# Minibinder mutations at a phycocyanin interface

Target, phycocyanin from Cyanophyceae: MFLKSEDLVNRIKDPSIEGEFLENLASLSRQESFMLINEILGDRNALVRRFGLSLIKKINWNKDELLAFMEKGLLLRHPSEIRYWYEAIAPQLGFELILDLMETYIEKDPDVLQRAWYYLDLMIRSRFENLADRLKLIQTKFREKNGREVWALNQSAIISE

Starting binder, 63 residues: SIFGRTLTDEELERFFEEFAIQMEKFLAKHGIGDESDLTLEQFGQFLEENHEMIDENVFPDAQ

Structure prediction before any mutation:
Amino acid sequence: MFLKSEDLVNRIKDPSIEGEFLENLASLSRQESFMLINEILGDRNALVRRFGLSLIKKINWNKDELLAFMEKGLLLRHPSEIRYWYEAIAPQLGFELILDLMETYIEKDPDVLQRAWYYLDLMIRSRFENLADRLKLIQTKFREKNGREVWALNQSAIISE
Amino acid sequence: SIFGRTLTDEELERFFEEFAIQMEKFLAKHGIGDESDLTLEQFGQFLEENHEMIDENVFPDAQ
């Protein structure tokens, strides 16, 4: 247990670093591993955060841990980076639960959603069509509750008209 | 409408690459150090300033 998040910035491009971190995580308790990953995911450097997301994909997490990671990504409010959070977390958590989490933000903090779903709407319509109606219902609820238009790619044509 | 069709994987990747490029330029232009410092109003301005350019680069034949 010798690698810390602060050492990572200098070594992020080393191809062996992922294996070293995974070995160190294997020696930690579940709670310690969760805390370390959250520290990496909160780093100010985007390459460090992306490395943390690569580690998430290699470890089995329970539902509550994955929801906590996903919420952390939403609260960063990064319109372009959020893509990598979906790609890292959805394979284990599923988009159904991600959408459930996002629906809570209609009341909790709707501005988070304006940054989060510009990319998501396009991805769901293209690759996860079975969830498209669910997303539309969430967006309808957003409009009704907040009196505002949804900023998503499928809505940009409406704005242009 | 082009927004009614399913995008290929290549079109989707091209959109995401262009979106990220334009976001970096927008942040630099406005002196914003990180995406987390982007106000919602600035994000709305980004979308208005760049939606045609993003669409043109991602869907060149859709005009």
């Amino acid at each position: 247990m010798f690698l810390k998040s602060e050492d990572l910035v200098n070594r992020i491009k080393d191809p062996s670093i992922e294996g070293e971190f995974l070995e160190n995580l294997a020696s930690l308790s579940r709670q310690e591993s969760f805390m370390l990953i959250n520290e990496i995911l909160g780093d100010r450097n985007a390459l460090v955060r992306r490395f943390g997301l690569s580690l998430i994909k290699k470890i089995n997490w329970n539902k509550d841990e994955l929801l906590a990671f996903m919420e952390k990504g939403l609260l960063l409010r990064h319109p372009s980076e959020i893509r990598y959070w979906y790609e890292a977390i959805a394979p284990q958590l599923g988009f159904e639960l991600i959408l459930d989490l996002m629906e809570t933000y209609i009341e909790k903090d709707p501005d988070v959603l304006q940054r989060a779903w510009y990319y998501l709407d396009l991805m769901i319509r293209s690759r996860f069509e079975n969830l498209a109606d669910r997303l539309k219902l969430i967006q309808t609820k957003f409009r009704e509750k907040n009196g505002r238009e949804v900023w998503a790619l499928n809505q940009s044509a409406i704005i242009s008209e | 409408s082009i927004f009614g069709r399913t995008l290929t994987d290549e079109e989707l990747e091209r959109f995401f690459e262009e979106f990220a490029i334009q976001m970096e330029k927008f942040l630099a232009k406005h002196g914003i150090g990180d995406e987390s410092d982007l106000t919602l109003e600035q994000f709305g301005q980004f979308l208005e300033e760049n939606h045609e350019m993003i669409d043109e680069n991602v869907f060149p034949d859709a005009q």

The site combines target helices and loops. Binder helix 1 lies against P79, R83, Y118, Y119 and L122, helix 2 meets Q114, R115 and W151, and the loop between them reaches H78 and S80. Residues numbered above 63 always belong to the target, and the others mentioned belong to the binder.

Every structure here, and every gain, loss or tie, is estimated by computation rather than measured. Each step mutates the incumbent, the best design so far, and is compared with it.

## 1. Position 23

M to Q at position 23 is computed to be unfavorable. In helix 1, M23 rests against the target's P79, whereas the glutamine variant cannot be placed reliably. A polar amide is probably a poor partner for the proline ring. Methionine stays.

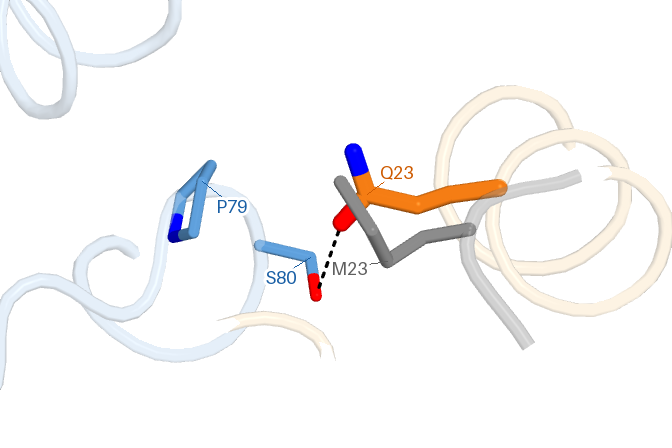
M to Q at position 23 near P79 and S80, with the old side chain gray, the new one orange and target residues blue. The close-ups each come from a single predicted structure, whose polar contacts are dashed; the description keeps to bonds found in a majority of the models.

## 2. Position 44

G to R at position 44 is expected to enhance affinity. Glycine only grazes the target's W151 from helix 2, while arginine lies against it. A long, cationic side chain suits an indole ring, and replacing glycine may also steady the helix. This variant becomes the incumbent.

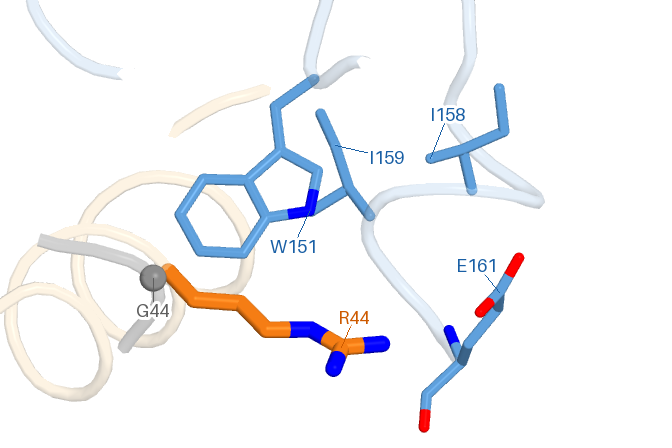
G to R at position 44, with target W151, I158, I159 and E161.

## 3. Position 6

T to N at position 6 leaves predicted affinity essentially unchanged. This loop residue still touches the target's S126 and adds a hydrogen bond to E129. Elsewhere, I54 and V58 find contacts while F15 leaves Y118. The extra bond brings no evident net benefit, and threonine remains.

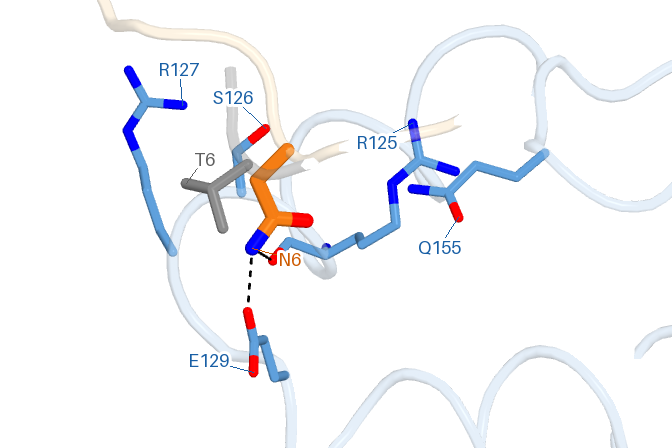
T to N at position 6, with target R125, S126, R127 and E129.

## 4. Positions 6 and 40

T to V at position 6, with L to M at position 40, gives a far better predicted binder. Valine keeps the contact with the target's S126. Methionine, in helix 2, keeps D111, Q114 and W151 but gives up R115.

The backbone of R5 now hydrogen-bonds to R125, and R44 forms a salt bridge with E149, although F3, L12 and F15 each lose a contact. The binder may sit more comfortably overall, but neither mutation can be credited alone. Both are carried forward.

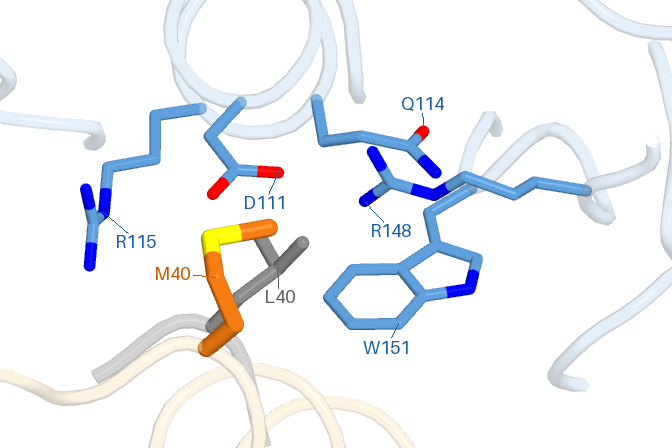
L to M at position 40, with target D111, Q114, R115 and W151.

## 5. Positions 3 and 43

Combining F to Y at position 3 with F to D at position 43 is strongly unfavorable in the computation. The incumbent's F3 touches the target's L153 and I159, and F43 sits among P79, R115 and W151. The variant has no dependable pose. Burying a carboxylate in place of a ring is the likelier cause, though the mutations are not separated. Neither is kept.

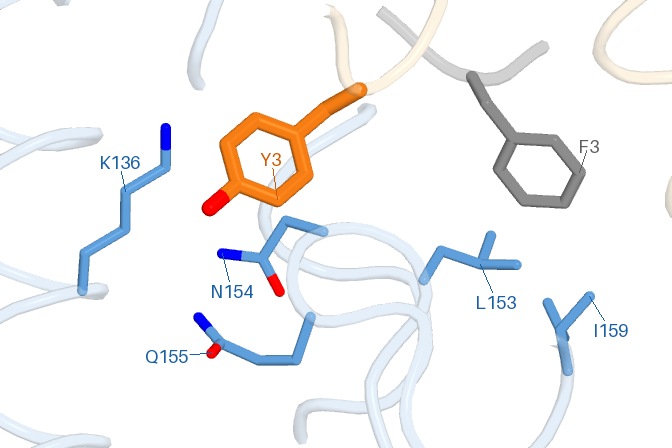
F to Y at position 3, overlaid on the earlier pose near target L153, N154 and I159.

## 6. Position 2

With I to L at position 2, the design is far inferior by the score. Isoleucine brushes the target's L122, R125 and L153; leucine makes no lasting contact, and the R5 backbone bond to R125 disappears. Branching may shape this loop, but such light contacts hardly explain so large a drop. Isoleucine stays.

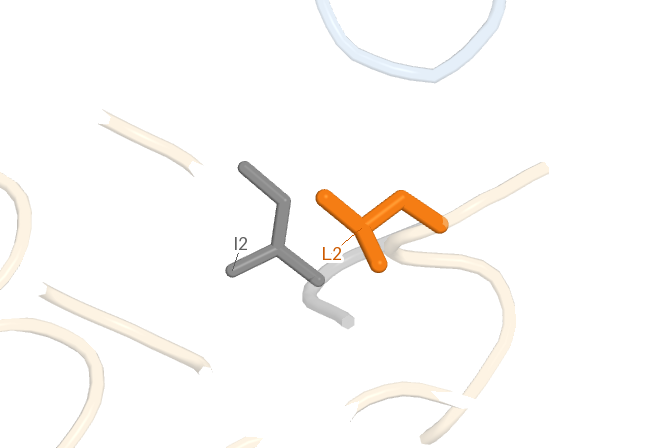
I to L at position 2, with the old binder laid onto the new pose and no target residue close enough to draw.

## 7. Position 55

D to E at position 55 is computed to be neutral. Neither helix 2 residue engages the target steadily, and the charge is conserved, so the interface has little reason to respond. The incumbent stands.

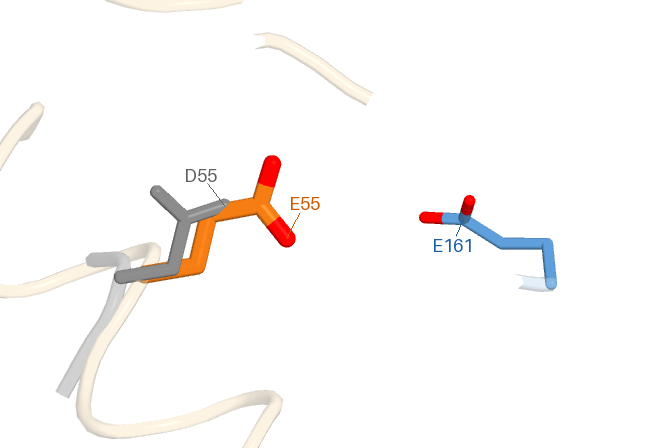
D to E at position 55, with target E161.

## 8. Positions 13 and 19

E to A at position 13 plus F to Q at position 19 is expected to reduce affinity sharply. Alanine forfeits the salt bridge to the target's R83. F19 spans P79, S80, Y118 and Y119, whereas glutamine reaches only Y119, with a hydrogen bond. New contacts from L38 and N50 apparently cannot offset these helix 1 losses, and both mutations are dropped.

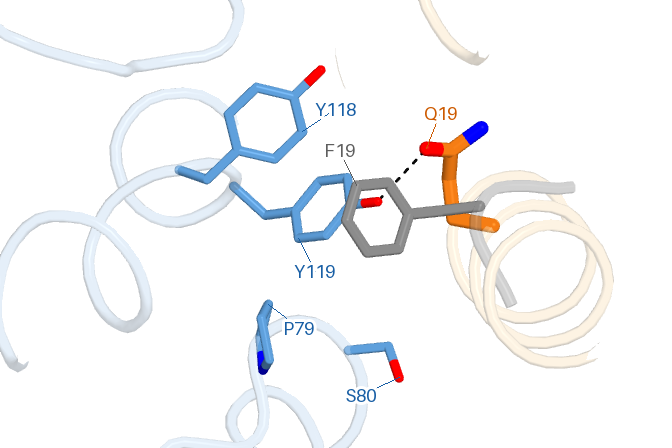
F to Q at position 19, with target P79, S80, Y118 and Y119.

## 9. Positions 16 and 19

A much poorer predicted binder results from F to L at position 16 and F to V at position 19. F16 covers the target's R83, Y119 and M123, next to the patch under F19. With both rings gone, the binder's placement becomes uncertain. The replacements are still nonpolar, which suggests that size or aromatic shape matters here. The phenylalanines stay.

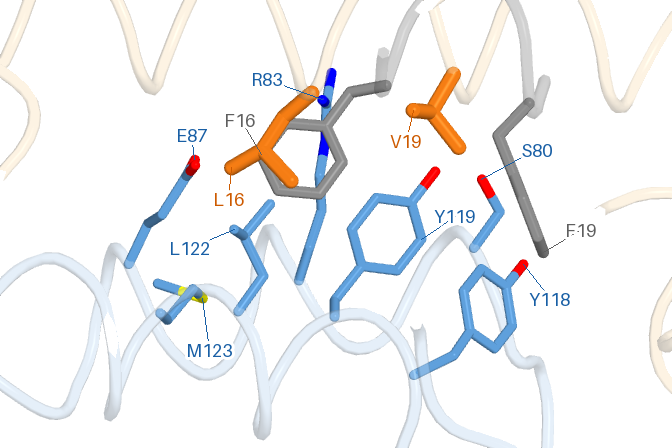
F to L at position 16 and F to V at position 19, with target R83, Y118, Y119 and M123.

## 10. Positions 23 and 43

M to K at position 23, together with F to Q at position 43, is computed to be highly unfavorable. Both original residues contact the target's P79, and no trustworthy pose emerges without them. As in steps 1 and 5, polar groups seem ill suited to this patch, though their separate costs here are unknown. Neither is adopted.

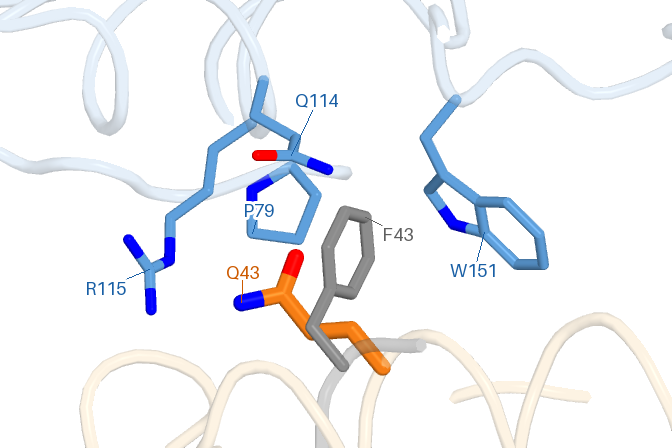
F to Q at position 43, with target P79, Q114, R115 and W151.

## 11. Position 47

L to F at position 47 makes the design markedly inferior by the score. Leucine fits against the target's Y118, W151 and I158 from helix 2. Phenylalanine keeps the two aromatic partners, but the binder shifts. Despite some new contacts, it loses M23 against P79 and the hydrogen bonds from R5 and D34. The ring is probably too bulky, and leucine remains.

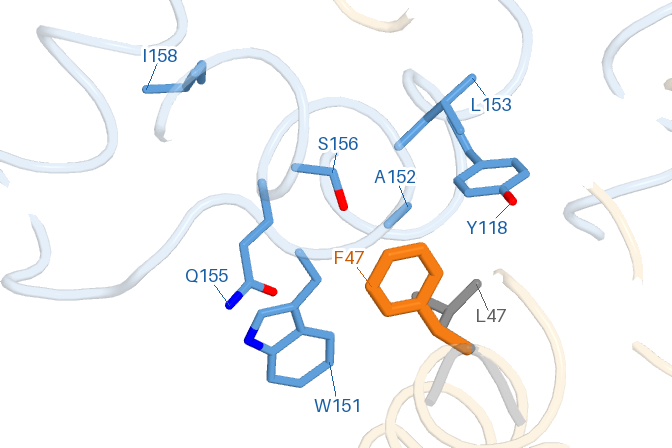
L to F at position 47, with target Y118, W151, L153 and I158.

## 12. Positions 16 and 36

Affinity is expected to fall steeply with F to Q at position 16 and S to T at position 36. Glutamine hydrogen-bonds to the target's Y119 and the S80 backbone but loses M123. Threonine sits closer against L76 and H78 than serine does, yet the R5, M23 and D34 contacts vanish. The new polar bonds may be a poor exchange for the ring, although threonine could share the blame. The pair is discarded.

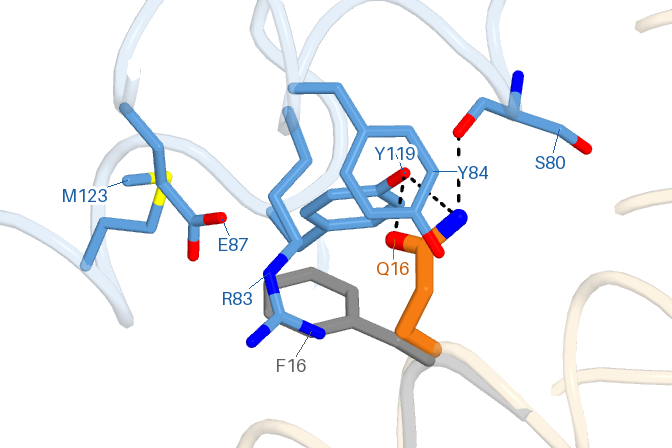
F to Q at position 16, with target S80, R83, Y119 and M123.

## 13. Positions 36 and 47

S to F at position 36 and L to M at position 47 yield a far poorer predicted binder. S36 only skims the target's L76, R77 and H78, while L47 nestles by Y118 and W151. The variant's pose is unresolved. A large ring might crowd the loop, or methionine might fit less well than leucine. The incumbent is retained.

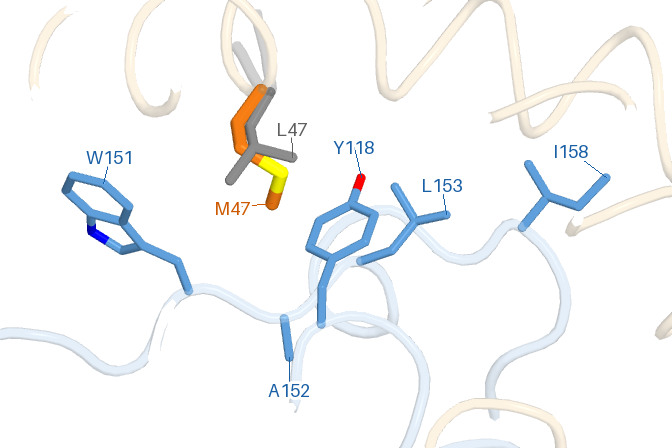
L to M at position 47, with target Y118, W151, L153 and I158.

## 14. Position 44

R to E at position 44 is computed to be very unfavorable. Glutamate still touches the target's W151, but the salt bridge to E149 is gone, as is the contact between M23 and P79. With E149 and E161 nearby, charge repulsion is a plausible cause. Read with step 2, this suggests that touching W151 is not enough. Arginine stays.

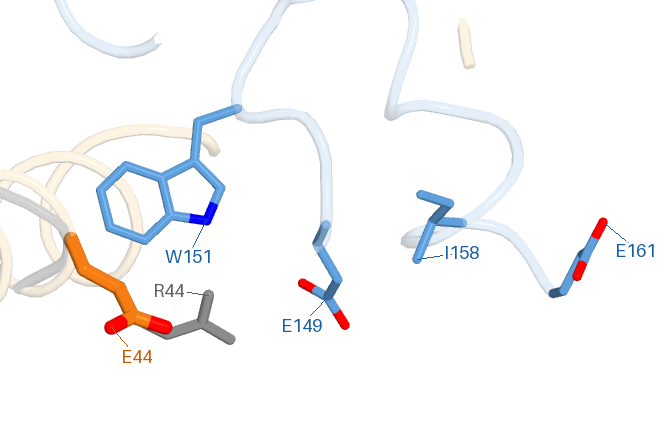
R to E at position 44, with target E149, W151 and E161.

## 15. Position 6

V to H at position 6 is far inferior by the score. Histidine leaves the target's S126 to hydrogen-bond with E129. L12 and F15 regain contacts, but the R5 bond to R125 and the R44 salt bridge are lost. As in step 3, reaching E129 brings no net gain, and the larger residue may displace the loop. Valine is kept.

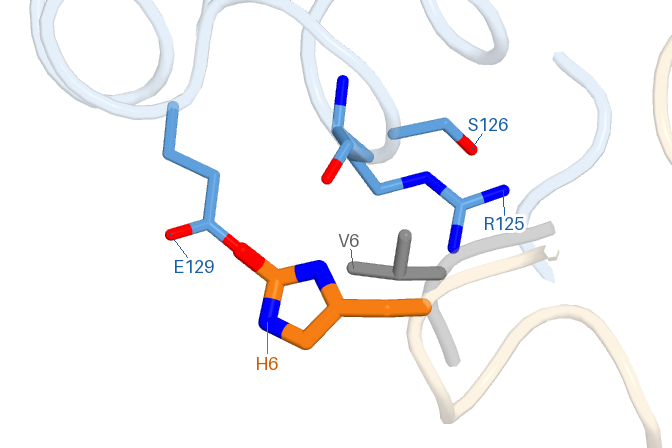
V to H at position 6, with target R125, S126 and E129.

## 16. Position 5

R to L at position 5 is expected to reduce affinity greatly. The hydrogen bond to the target's R125 survives, since it uses the backbone. However, the pose moves, separating F3 from L153 and R44 from E149 while S36 bonds to H78. The local contacts do not explain why arginine is preferred, but it remains.

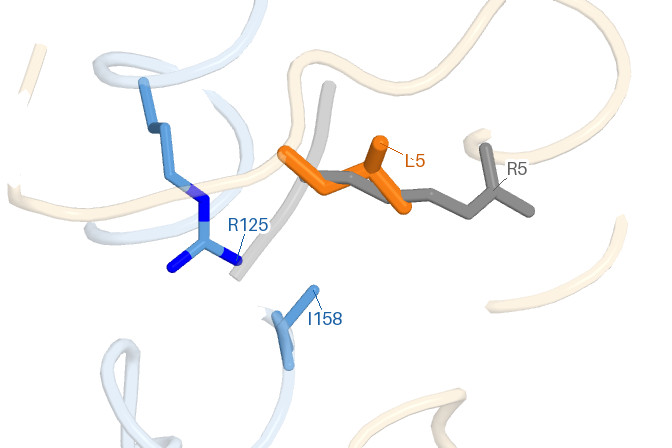
R to L at position 5, with target R125 and I158.

## 17. Positions 43 and 48

Pairing F to L at position 43 with E to D at position 48 produces a much poorer predicted binder. Leucine holds the target's R115 and W151 but trades P79 for Y118. Aspartate loses glutamate's faint contact with I158, and F3 and R5 also lose contacts. Leucine may be too small to bridge P79 and W151, though its effect is not isolated. Both mutations are set aside.

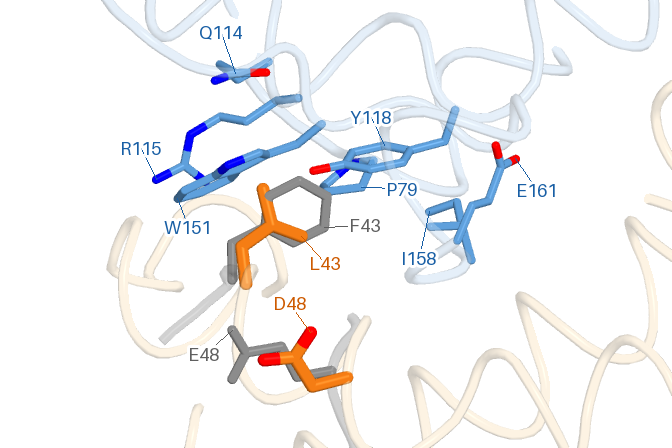
F to L at position 43 and E to D at position 48, with target P79, R115, Y118, W151 and I158.

## 18. Position 50

N to F at position 50 is computed to be favorable. Asparagine has no persistent target partner, whereas phenylalanine extends from helix 2 onto Y118, plausibly burying more aromatic surface. L47 gains I159, while H51 loses it and F3 leaves L153. This variant becomes the incumbent.

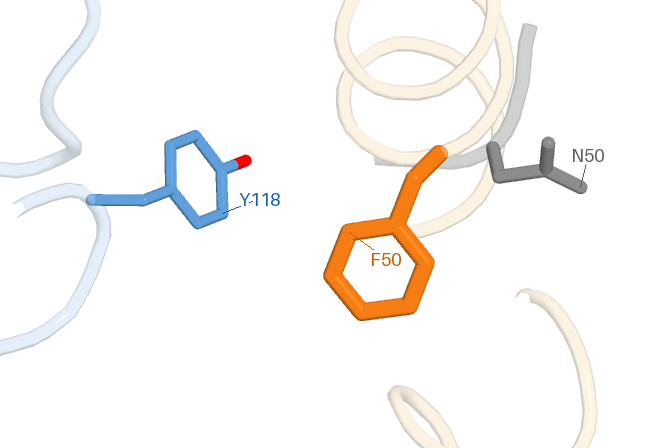
N to F at position 50, with target Y118.

## The resulting design

The best design overall comes from step 18: SIFGRVLTDEELERFFEEFAIQMEKFLAKHGIGDESDLTMEQFRQFLEEFHEMIDENVFPDAQ

It carries V6, M40, R44 and F50. It is a far better predicted binder than the start, and its interface is modelled with confidence.

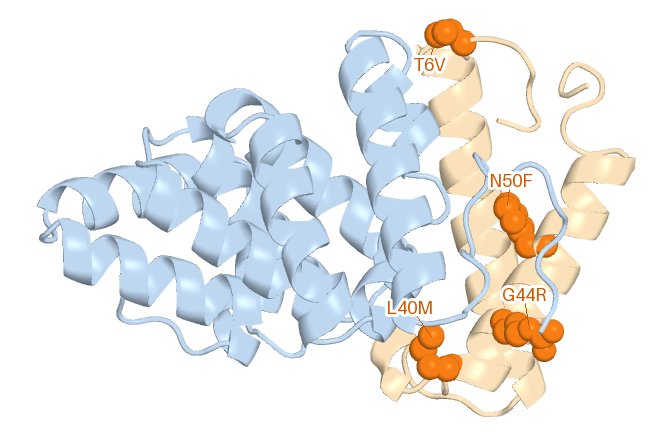
The whole final complex, with the target pale blue, the binder pale orange and side chains that differ from the start as orange spheres.

## What the target wants

The predictions favor a broad nonpolar face over the target's P79, Y118, Y119, L122 and W151. Binder F16, F19 and F43 supply large rings, M23 covers P79, L47 offers a medium aliphatic fit, and F50 adds cover on Y118. The evidence for the first three rings comes only from paired mutations.

Around that core, the predictions favor arginine at position 44, beside W151 and acidic target residues, and V6 with M40 as a pair. I2 and R5 are best retained, for less clear reasons. E13 pairs with the target's R83, and D34 and E35 hydrogen-bond to H78 and S80, though none is tested alone. Position 55 accepts either acid.

The changes to avoid, by these predictions, are polar or smaller residues in the core, a ring at position 47, histidine at position 6 and negative charge at position 44. Added hydrogen bonds do not rescue any variant here that gives up a core ring.